Designing an antibody Fv against a BRCT domain-containing protein

The target, a BRCT domain-containing protein from Micrococcales: MTKTIEAPREVQPAAQKSAVLQAGAKIVLTEDTSTPRARIEGALRATDYTPHPAVTKKVGLVVAADPDSASGKARKARDYGIPVVGEDYLWSAVLAG

The starting Fv, with VH and VL each numbered sequentially: VH: EVQLVESGGGLVQPGGSLRLSCVASGFTFSDYDMNWVRQAPGKGLEWLSYINIDGSDTYYADSVKGRFTISRDNAKNSMYLQMNSLRAEDTAVYYCVRLGELDDDDDPDDSFDSWGQGTLVTVSS VL: DIVMTQSPLSLPVTPGEPASISCRSSQSLGSDNNWDLDWYLQKPGQSPQLLIYLASNRFSGVPDRFSGSGSGTDFTLKISRVEAEDVGVYYCMQNYSSYTFGQGTRLEIK

The predicted pose of the binder on its target:
Amino acid sequence: MTKTIEAPREVQPAAQKSAVLQAGAKIVLTEDTSTPRARIEGALRATDYTPHPAVTKKVGLVVAADPDSASGKARKARDYGIPVVGEDYLWSAVLAG
Amino acid sequence: EVQLVESGGGLVQPGGSLRLSCVASGFTFSDYDMNWVRQAPGKGLEWLSYINIDGSDTYYADSVKGRFTISRDNAKNSMYLQMNSLRAEDTAVYYCVRLGELDDDDDPDDSFDSWGQGTLVTVSS
Amino acid sequence: DIVMTQSPLSLPVTPGEPASISCRSSQSLGSDNNWDLDWYLQKPGQSPQLLIYLASNRFSGVPDRFSGSGSGTDFTLKISRVEAEDVGVYYCMQNYSSYTFGQGTRLEIK
Repeated sequence: MTKTIEAPREVQPAAQKSAVLQAGAKIVLTEDTSTPRARIEGALRATDYTPHPAVTKKVGLVVAADPDSASGKARKARDYGIPVVGEDYLWSAVLAG
Repeated sequence: EVQLVESGGGLVQPGGSLRLSCVASGFTFSDYDMNWVRQAPGKGLEWLSYINIDGSDTYYADSVKGRFTISRDNAKNSMYLQMNSLRAEDTAVYYCVRLGELDDDDDPDDSFDSWGQGTLVTVSS
Repeated sequence: DIVMTQSPLSLPVTPGEPASISCRSSQSLGSDNNWDLDWYLQKPGQSPQLLIYLASNRFSGVPDRFSGSGSGTDFTLKISRVEAEDVGVYYCMQNYSSYTFGQGTRLEIK
């Protein structure tokens, strides 16, 4: 008799909204990114995005090192239907020139 | 009733350290992001620091970054501010402040909706 | 950084008269009637208290003689008829990018 328990993956909400970012959109960074936060914030502002500390209902995107994170910001983003993306996606899709 | 009670203020010499505490009651502390705001005597308000609901992320104003550390212990309904390398310009009343958390788009979910009474820190030789 | 500038810095009023306080930001605080601008009152010897959020919404328990308006970079707090209990220092605050307070407007009875 064997018991194999697969660790649950973080599940995205079924009603997660598309990541359509307007100029000035609020973007929240988690502390765990590999690039220093100040550098990411500088790049966001140069691209007309608005870094902000708190996840609020007005936030358009949360960036985490691990988008499947169970961190407080990632959980709050899921509750509000805010997309959570990884740092690579930020550079390749959000900030890509 | 929401209550936030700061403690740990006092007189300290330049270059010294002090740890402030804030004990919360009347709400589910672990559901709310928290902040520190200060007010120098006779002066205006200055936001200093932010901590999210589980303490996994923090932010600091440039004036205190590298010298101050915000933390929280949700099991004790408490938030802390460790202040190192204190300067005369850090003399102020320090407020523990709750960031609003509601489920409606028109609600103040990014406003400072509850403030403690403040604790005075005096940095003087 | 977003700079918040209030005027006037001192506002003596006669009880029963209206009062108006201006707050200007160095950049736009949002769009589409969702302006990230709060007003706070600090009464003498007390901690600040939230009055207005999102530029125009009265917080719970705030009397309807207080009203906020404005858009973009230009915001106003109005008190339709000042009462003695309204004395104190009024602060605007932006929460569009991090948190920044104006320098305050001291309202006092003359």

All structures and binding effects described here were computed, and none was measured.

The first mutant, VH Y50->F + VH L102->D, was expected to help. In CDR-H2, F50 kept the tyrosine's contacts with target P53 and A54 but no longer reached target K73. In CDR-H3, L102 had only grazed target K57 and Y80, whereas D102 settled against K57, putting a negative charge beside a lysine. Both changes made chemical sense, though this mutant could not separate them. Despite losing the salt bridges from VH D54 to target R75 and from VH D110 to target K26, it became the incumbent.

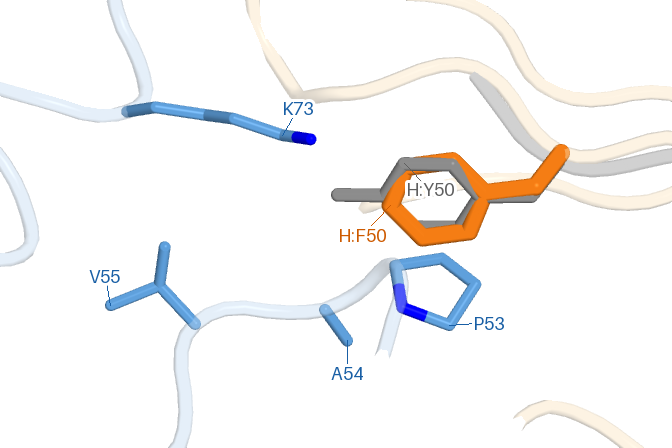
VH Y50->F near target P53, A54 and K73, with the old side chain gray, the new one orange and target residues blue. These views use one predicted model apiece and draw its polar contacts as dashes; the text counts only contacts that most of the models share.

VH Y59->F was expected to hurt. This CDR-H2 ring still lay against target R37 and P53, but without its hydroxyl it lost the hydrogen bond to the backbone of target L29. Neighboring VH T58 also lost its backbone bond to target E31. The hydroxyl probably helped anchor the loop, so Y59 stayed.

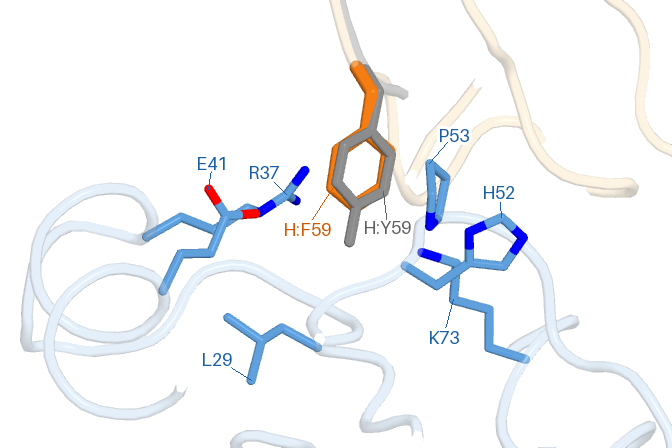
VH Y59->F with target L29, R37, P53 and K73.

Restoring the tyrosine with VH F50->Y was expected to hurt, even though the ring regained target K73 and VH E101 formed a salt bridge with target K76. This isolated position 50 and showed that phenylalanine was preferred. Perhaps the nonpolar patch at target P53 and A54 offered a hydroxyl no good partner.

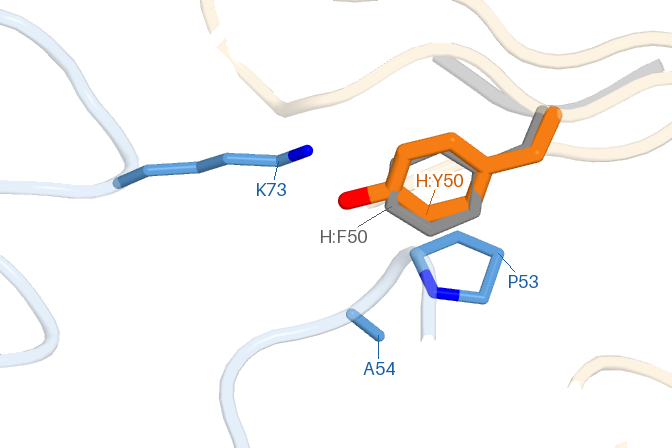
VH F50->Y with target P53, A54 and K73.

For VH E101->G, little change was expected. The CDR-H3 glutamate had only brushed target K76. Glycine made a backbone hydrogen bond to target Y80, while VH D102 lost contact with target K57. Gain and loss may have canceled, and the incumbent was kept.

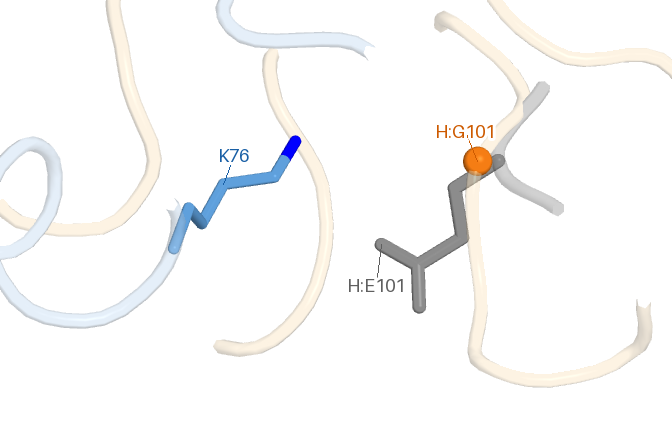
VH E101->G near target K76.

VH D33->N was expected to hurt badly. The CDR-H1 aspartate had formed a salt bridge with K76 on a target helix, while the similarly sized but neutral asparagine merely skimmed target A54. VH E101 took over K76, but VH D54 lost its bond to the target G72 backbone and VH D57 drew away from target E31. Removing the charge seemed to unsettle CDR-H2 as well.

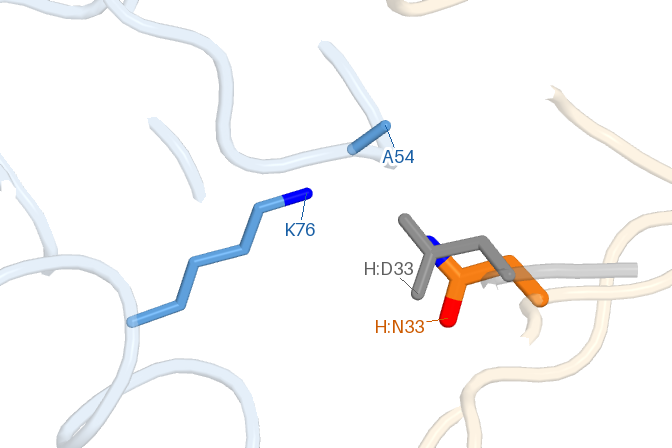
VH D33->N with target A54 and K76.

With VL D36->Y + VL S97->V, the changes were expected to hurt severely, and the Fv could not be placed reliably on the target. D36 in CDR-L1 had bridged target K26 and K58, and S97 in CDR-L3 had hydrogen-bonded to the target P51 backbone. Tyrosine lacks the charge and valine the hydroxyl, so either could have been responsible.

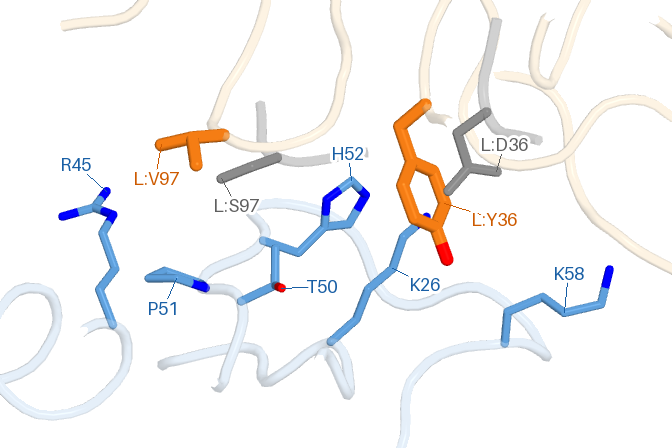
VL D36->Y + VL S97->V with target K26, T50, P51 and K58.

VH F50->Y + VL N95->G was expected to hurt a great deal. Y50 again reached target K73, and G95 kept the backbone bond to target K26. However, VL Y96 lost its own backbone bond to K26 and VH Y59 lost target L29, although VH D110 regained its K26 salt bridge. Since Y50 alone had cost less, the glycine probably added harm, perhaps by loosening CDR-L3.

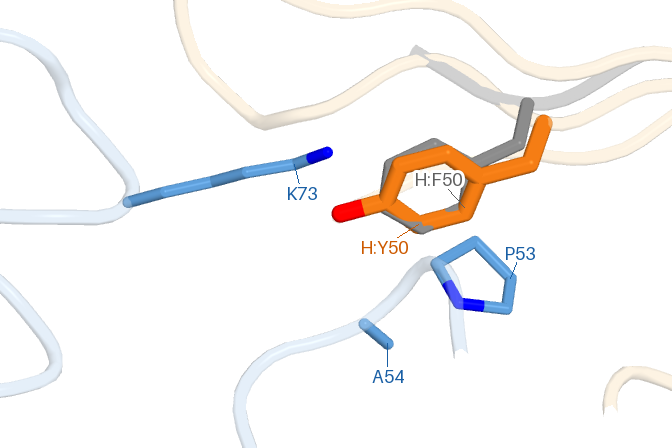
VH F50->Y with target P53, A54 and K73.

VL S98->Y was expected to help. The CDR-L3 serine had made a backbone bond to target H52 and touched P53. Tyrosine kept both, spread its ring against target P51 and E41, and hydrogen-bonded to E41. It apparently spanned a gap between a target loop and helix that serine was too short to fill. VH Y59 gained a bond to target K73, while VH D57 and T58 lost contacts with target E31. VH D33 lost its K76 salt bridge too, so that pairing was not indispensable. This mutant became the incumbent.

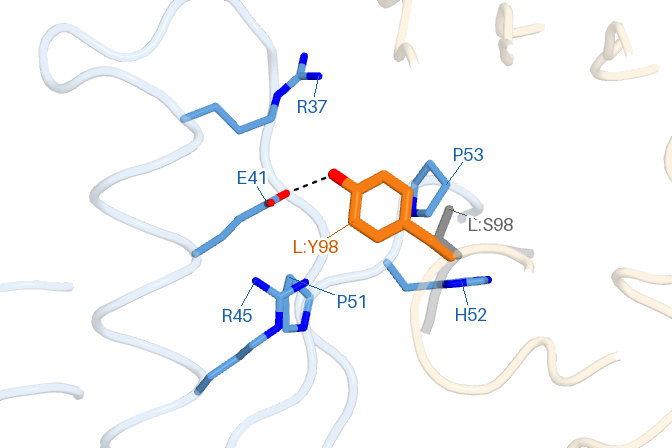
VL S98->Y with target E41, P51, H52 and P53.

The combination VH F50->Y + VL N95->D + VL Y96->P was expected to hurt severely, and it yielded no dependable binding geometry. N95 and Y96 had both held target K26 through their backbones, with Y96 also bonding to target G24 and T50. Proline has no backbone NH and restricts loop shape, making it a plausible culprit, but it came with the disfavored Y50 and a new charge.

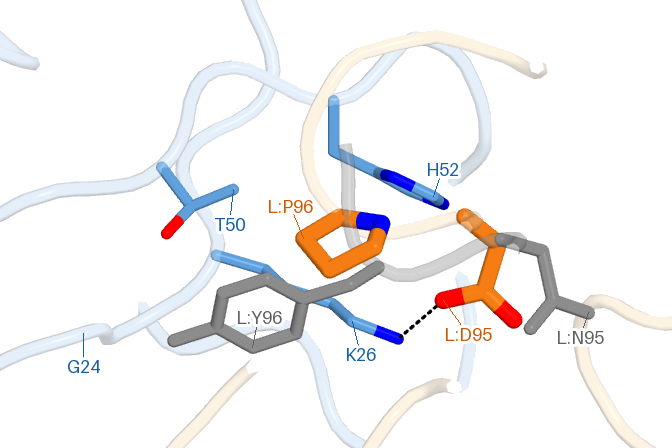
VL N95->D + VL Y96->P with target G24, K26, T50 and H52.

VH I53->D + VH T58->R + VL S31->T was expected to help. T58 in CDR-H2 had offered only a backbone bond to target R37. Arginine kept it, restored the backbone bond to target E31 and formed a salt bridge with that glutamate. VH D53 and VL T31, at positions previously without steady contact, came only faintly against target G72 and A23, respectively, and VH D110 lay less closely against target H52. The new charge pair was the likeliest explanation, although it was not isolated. All three changes entered the incumbent.

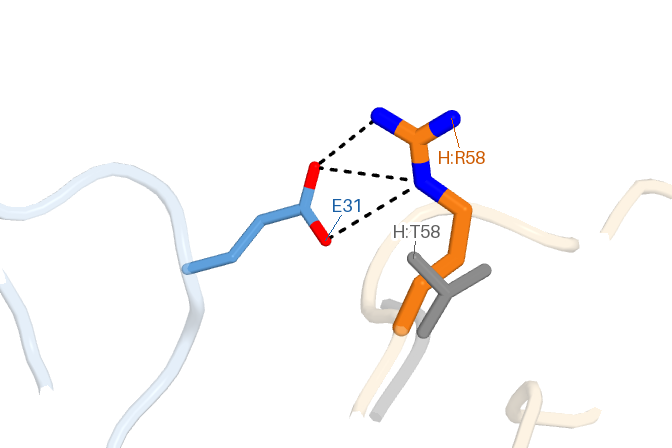
VH T58->R beside target E31.

Lengthening a CDR-H3 side chain with VH D110->E was expected to hurt. Glutamate kept the hydrogen bond to target H52 and the contact with T56, lay closer against H52 and added a salt bridge to target K26. Meanwhile, VL Y98 lost its close fit against H52, and VL D36 its fit against target K58. The longer side chain may have gained its contacts at its neighbors' expense.

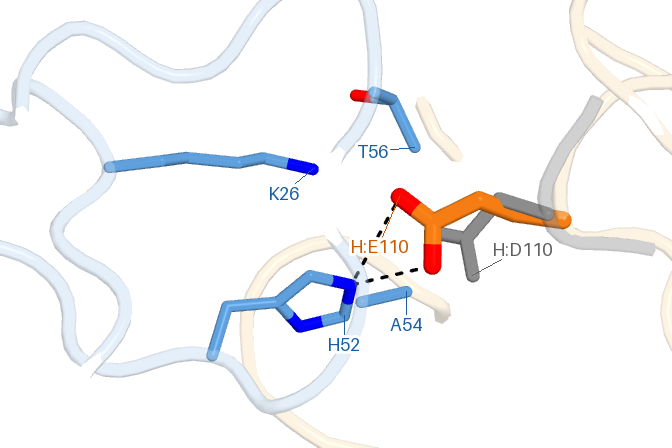
VH D110->E with target K26, H52, A54 and T56.

VL S97->I + VL Y98->M was expected to hurt greatly, leaving the Fv's position on the target uncertain. Neither new side chain had a hydroxyl to replace the bonds from S97 to the target P51 backbone and from Y98 to target E41. Methionine also lacked the flat ring that had covered target P51, H52 and P53. The two losses could not be told apart.

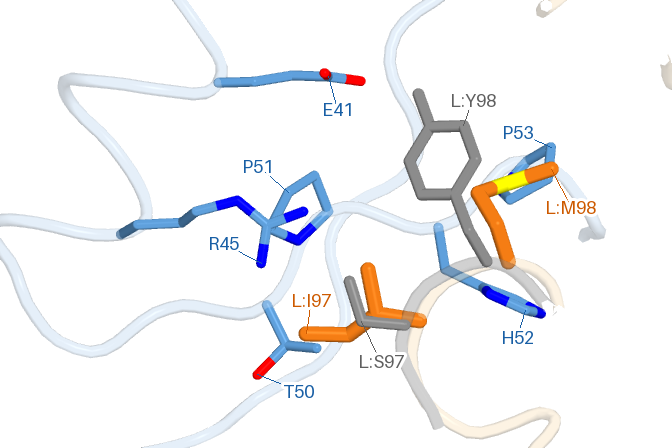
VL S97->I + VL Y98->M, laid onto the earlier design's pose, with target E41, P51, H52 and P53.

Together, VH F50->W + VH R58->H + VL S97->Q were expected to hurt. W50 reached target K73, as tyrosine had. H58 kept the backbone bond to target R37 but lost both links to E31. Q97 exchanged the bond to target P51 for contact with R45, T50 and P51. Elsewhere, VH D57 and Y59 gained polar contacts with R37, while VH N52 and Y59 lost interactions with K73. Any of the changes could have contributed.

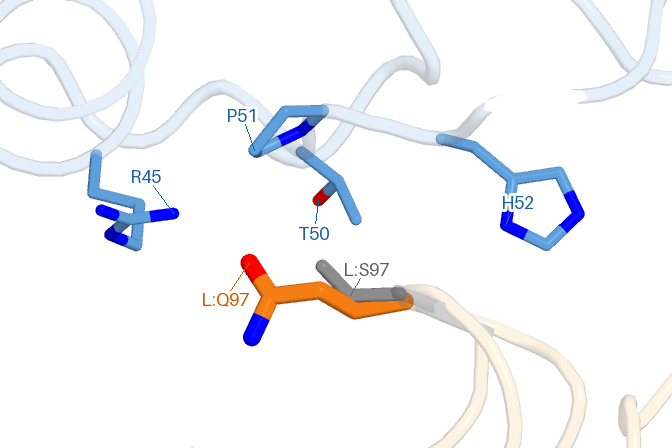
VL S97->Q with target R45, T50, P51 and H52.

VH D54->N + VL Y98->R was expected to hurt badly. N54 lost the bond to the target G72 backbone and only grazed S71. R98 formed a salt bridge with target E41, but it also brought a positive charge close to target R45 and gave up the ring's fit against P51 and H52. VH Y59 lost its bond to target K73. Repulsion may have offset the new bridge, though N54 could share the blame.

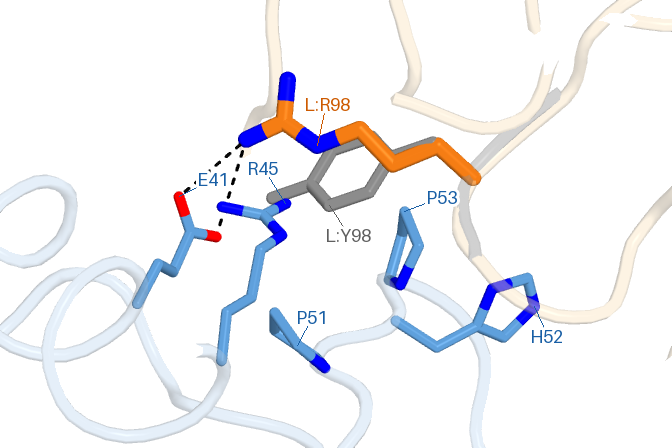
VL Y98->R with target E41, R45, P51, H52 and P53.

VL Y96->D was expected to make little difference. Tyrosine had bonded to target G24, K26 and T50, whereas aspartate stayed only loosely near K26, T50, P51 and H52. VL N34 switched to a backbone bond with target K58, and VL D36 lay less closely against that lysine. The contacts did not explain why so much loss was tolerated. The incumbent kept Y96.

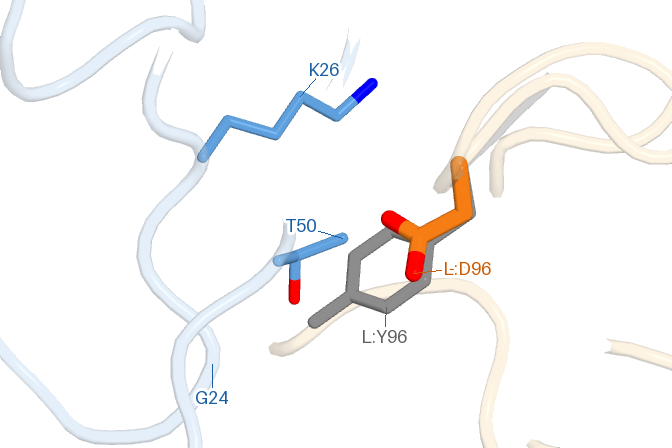
VL Y96->D with target G24, K26 and T50.

No clear effect was expected from VH S56->N + VL N34->D. Position 56 in CDR-H2 remained at the fringe of target E31. D34 in CDR-L1 replaced asparagine's hydrogen bond to target K58 with a backbone bond and a salt bridge. Because VL D36 already paired with K58, another acid may have had little to add. Neither change was kept.

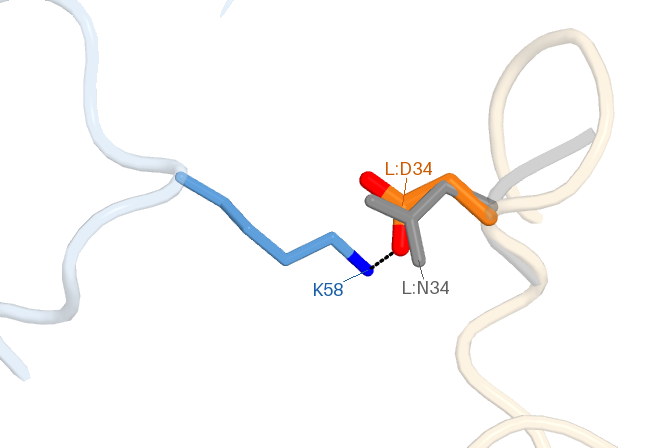
VL N34->D beside target K58.

The mutant VH D102->M + VH D109->W + VL Y99->I was expected to hurt severely, and no trustworthy complex emerged. In the incumbent, D102 formed a salt bridge with target K57, D109 lay against target T56, and Y99 against target H52 and P53. Hydrophobic replacements for the acids probably suited this lysine-rich loop poorly, but losing the CDR-L3 ring could also have mattered.

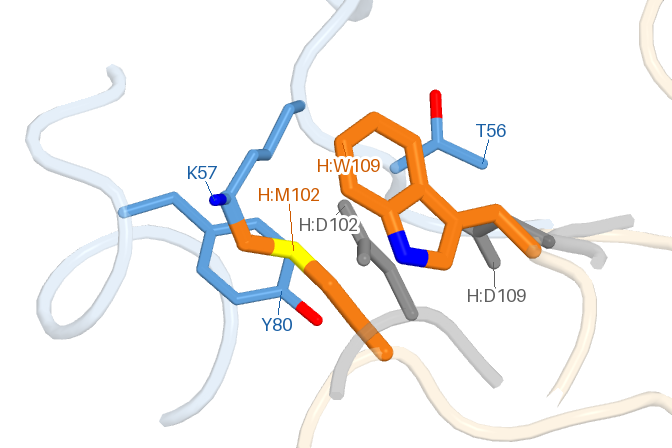
VH D102->M + VH D109->W with target T56, K57 and Y80.

VH Y59->F + VL L54->P + VL Y98->T was expected to hurt heavily. F59 lost its bonds to target L29 and K73, and T98 retained only the backbone bond to target H52. P54 in CDR-L2, like leucine, scarcely reached target K58, though it might have distorted its loop. VH D57 gained a salt bridge to target R37, and VH N52 lost K73. The result agreed with the earlier single changes favoring tyrosine at VH 59 and VL 98.

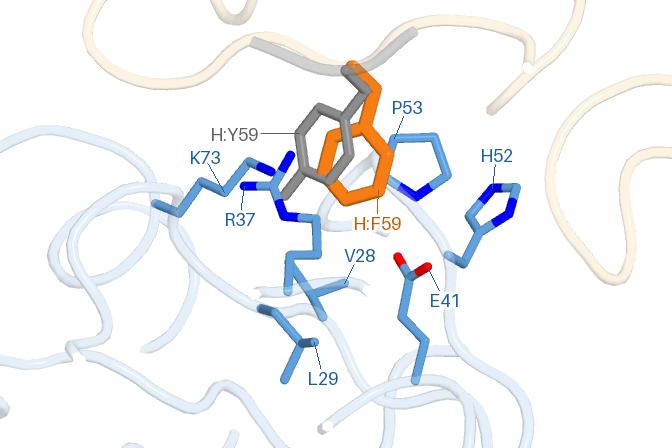
VH Y59->F with target L29, R37, P53 and K73.

The best design therefore carried VH Y50->F + VH I53->D + VH T58->R + VH L102->D + VL S31->T + VL S98->Y. It was predicted to bind far better than the start, with a confidently modelled interface.

Its sequence: VH: EVQLVESGGGLVQPGGSLRLSCVASGFTFSDYDMNWVRQAPGKGLEWLSFINDDGSDRYYADSVKGRFTISRDNAKNSMYLQMNSLRAEDTAVYYCVRLGEDDDDDDPDDSFDSWGQGTLVTVSS VL: DIVMTQSPLSLPVTPGEPASISCRSSQSLGTDNNWDLDWYLQKPGQSPQLLIYLASNRFSGVPDRFSGSGSGTDFTLKISRVEAEDVGVYYCMQNYSYYTFGQGTRLEIK

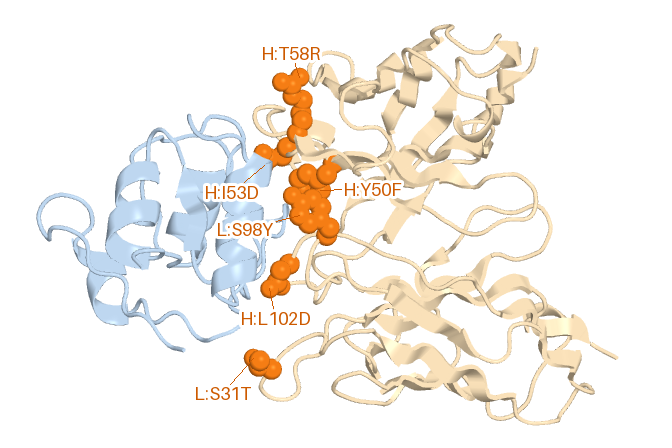
The final complex, with the target pale blue, the Fv pale orange and side chains that differ from the start as orange spheres.

The predictions favored aromatic rings around the target's P51 to A54 loop. VH 50 did best as phenylalanine, while VH 59 and VL 98 did best as tyrosines, with hydroxyls reaching target L29 and K73 from the former and target E41 from the latter. Around this center, they favored keeping aspartate at VH 33 and at VH 110, where glutamate was worse. Evidence from combined changes also supported acids at VH 102 and VL 36 facing the target's lysines, aspartate at VH 54, arginine at VH 58 opposite target E31, and serine at VL 97 for the target P51 backbone.

The predictions argued against neutralizing those acids, shrinking VL Y98 or making it positive beside target R45, and placing glycine at VL 95 or proline at VL 96, although several of these changes were seen only in combination. VH 101 tolerated glycine and VL 96 tolerated aspartate. An added salt bridge was no guarantee of better predicted binding, especially when neighboring residues lost their fit.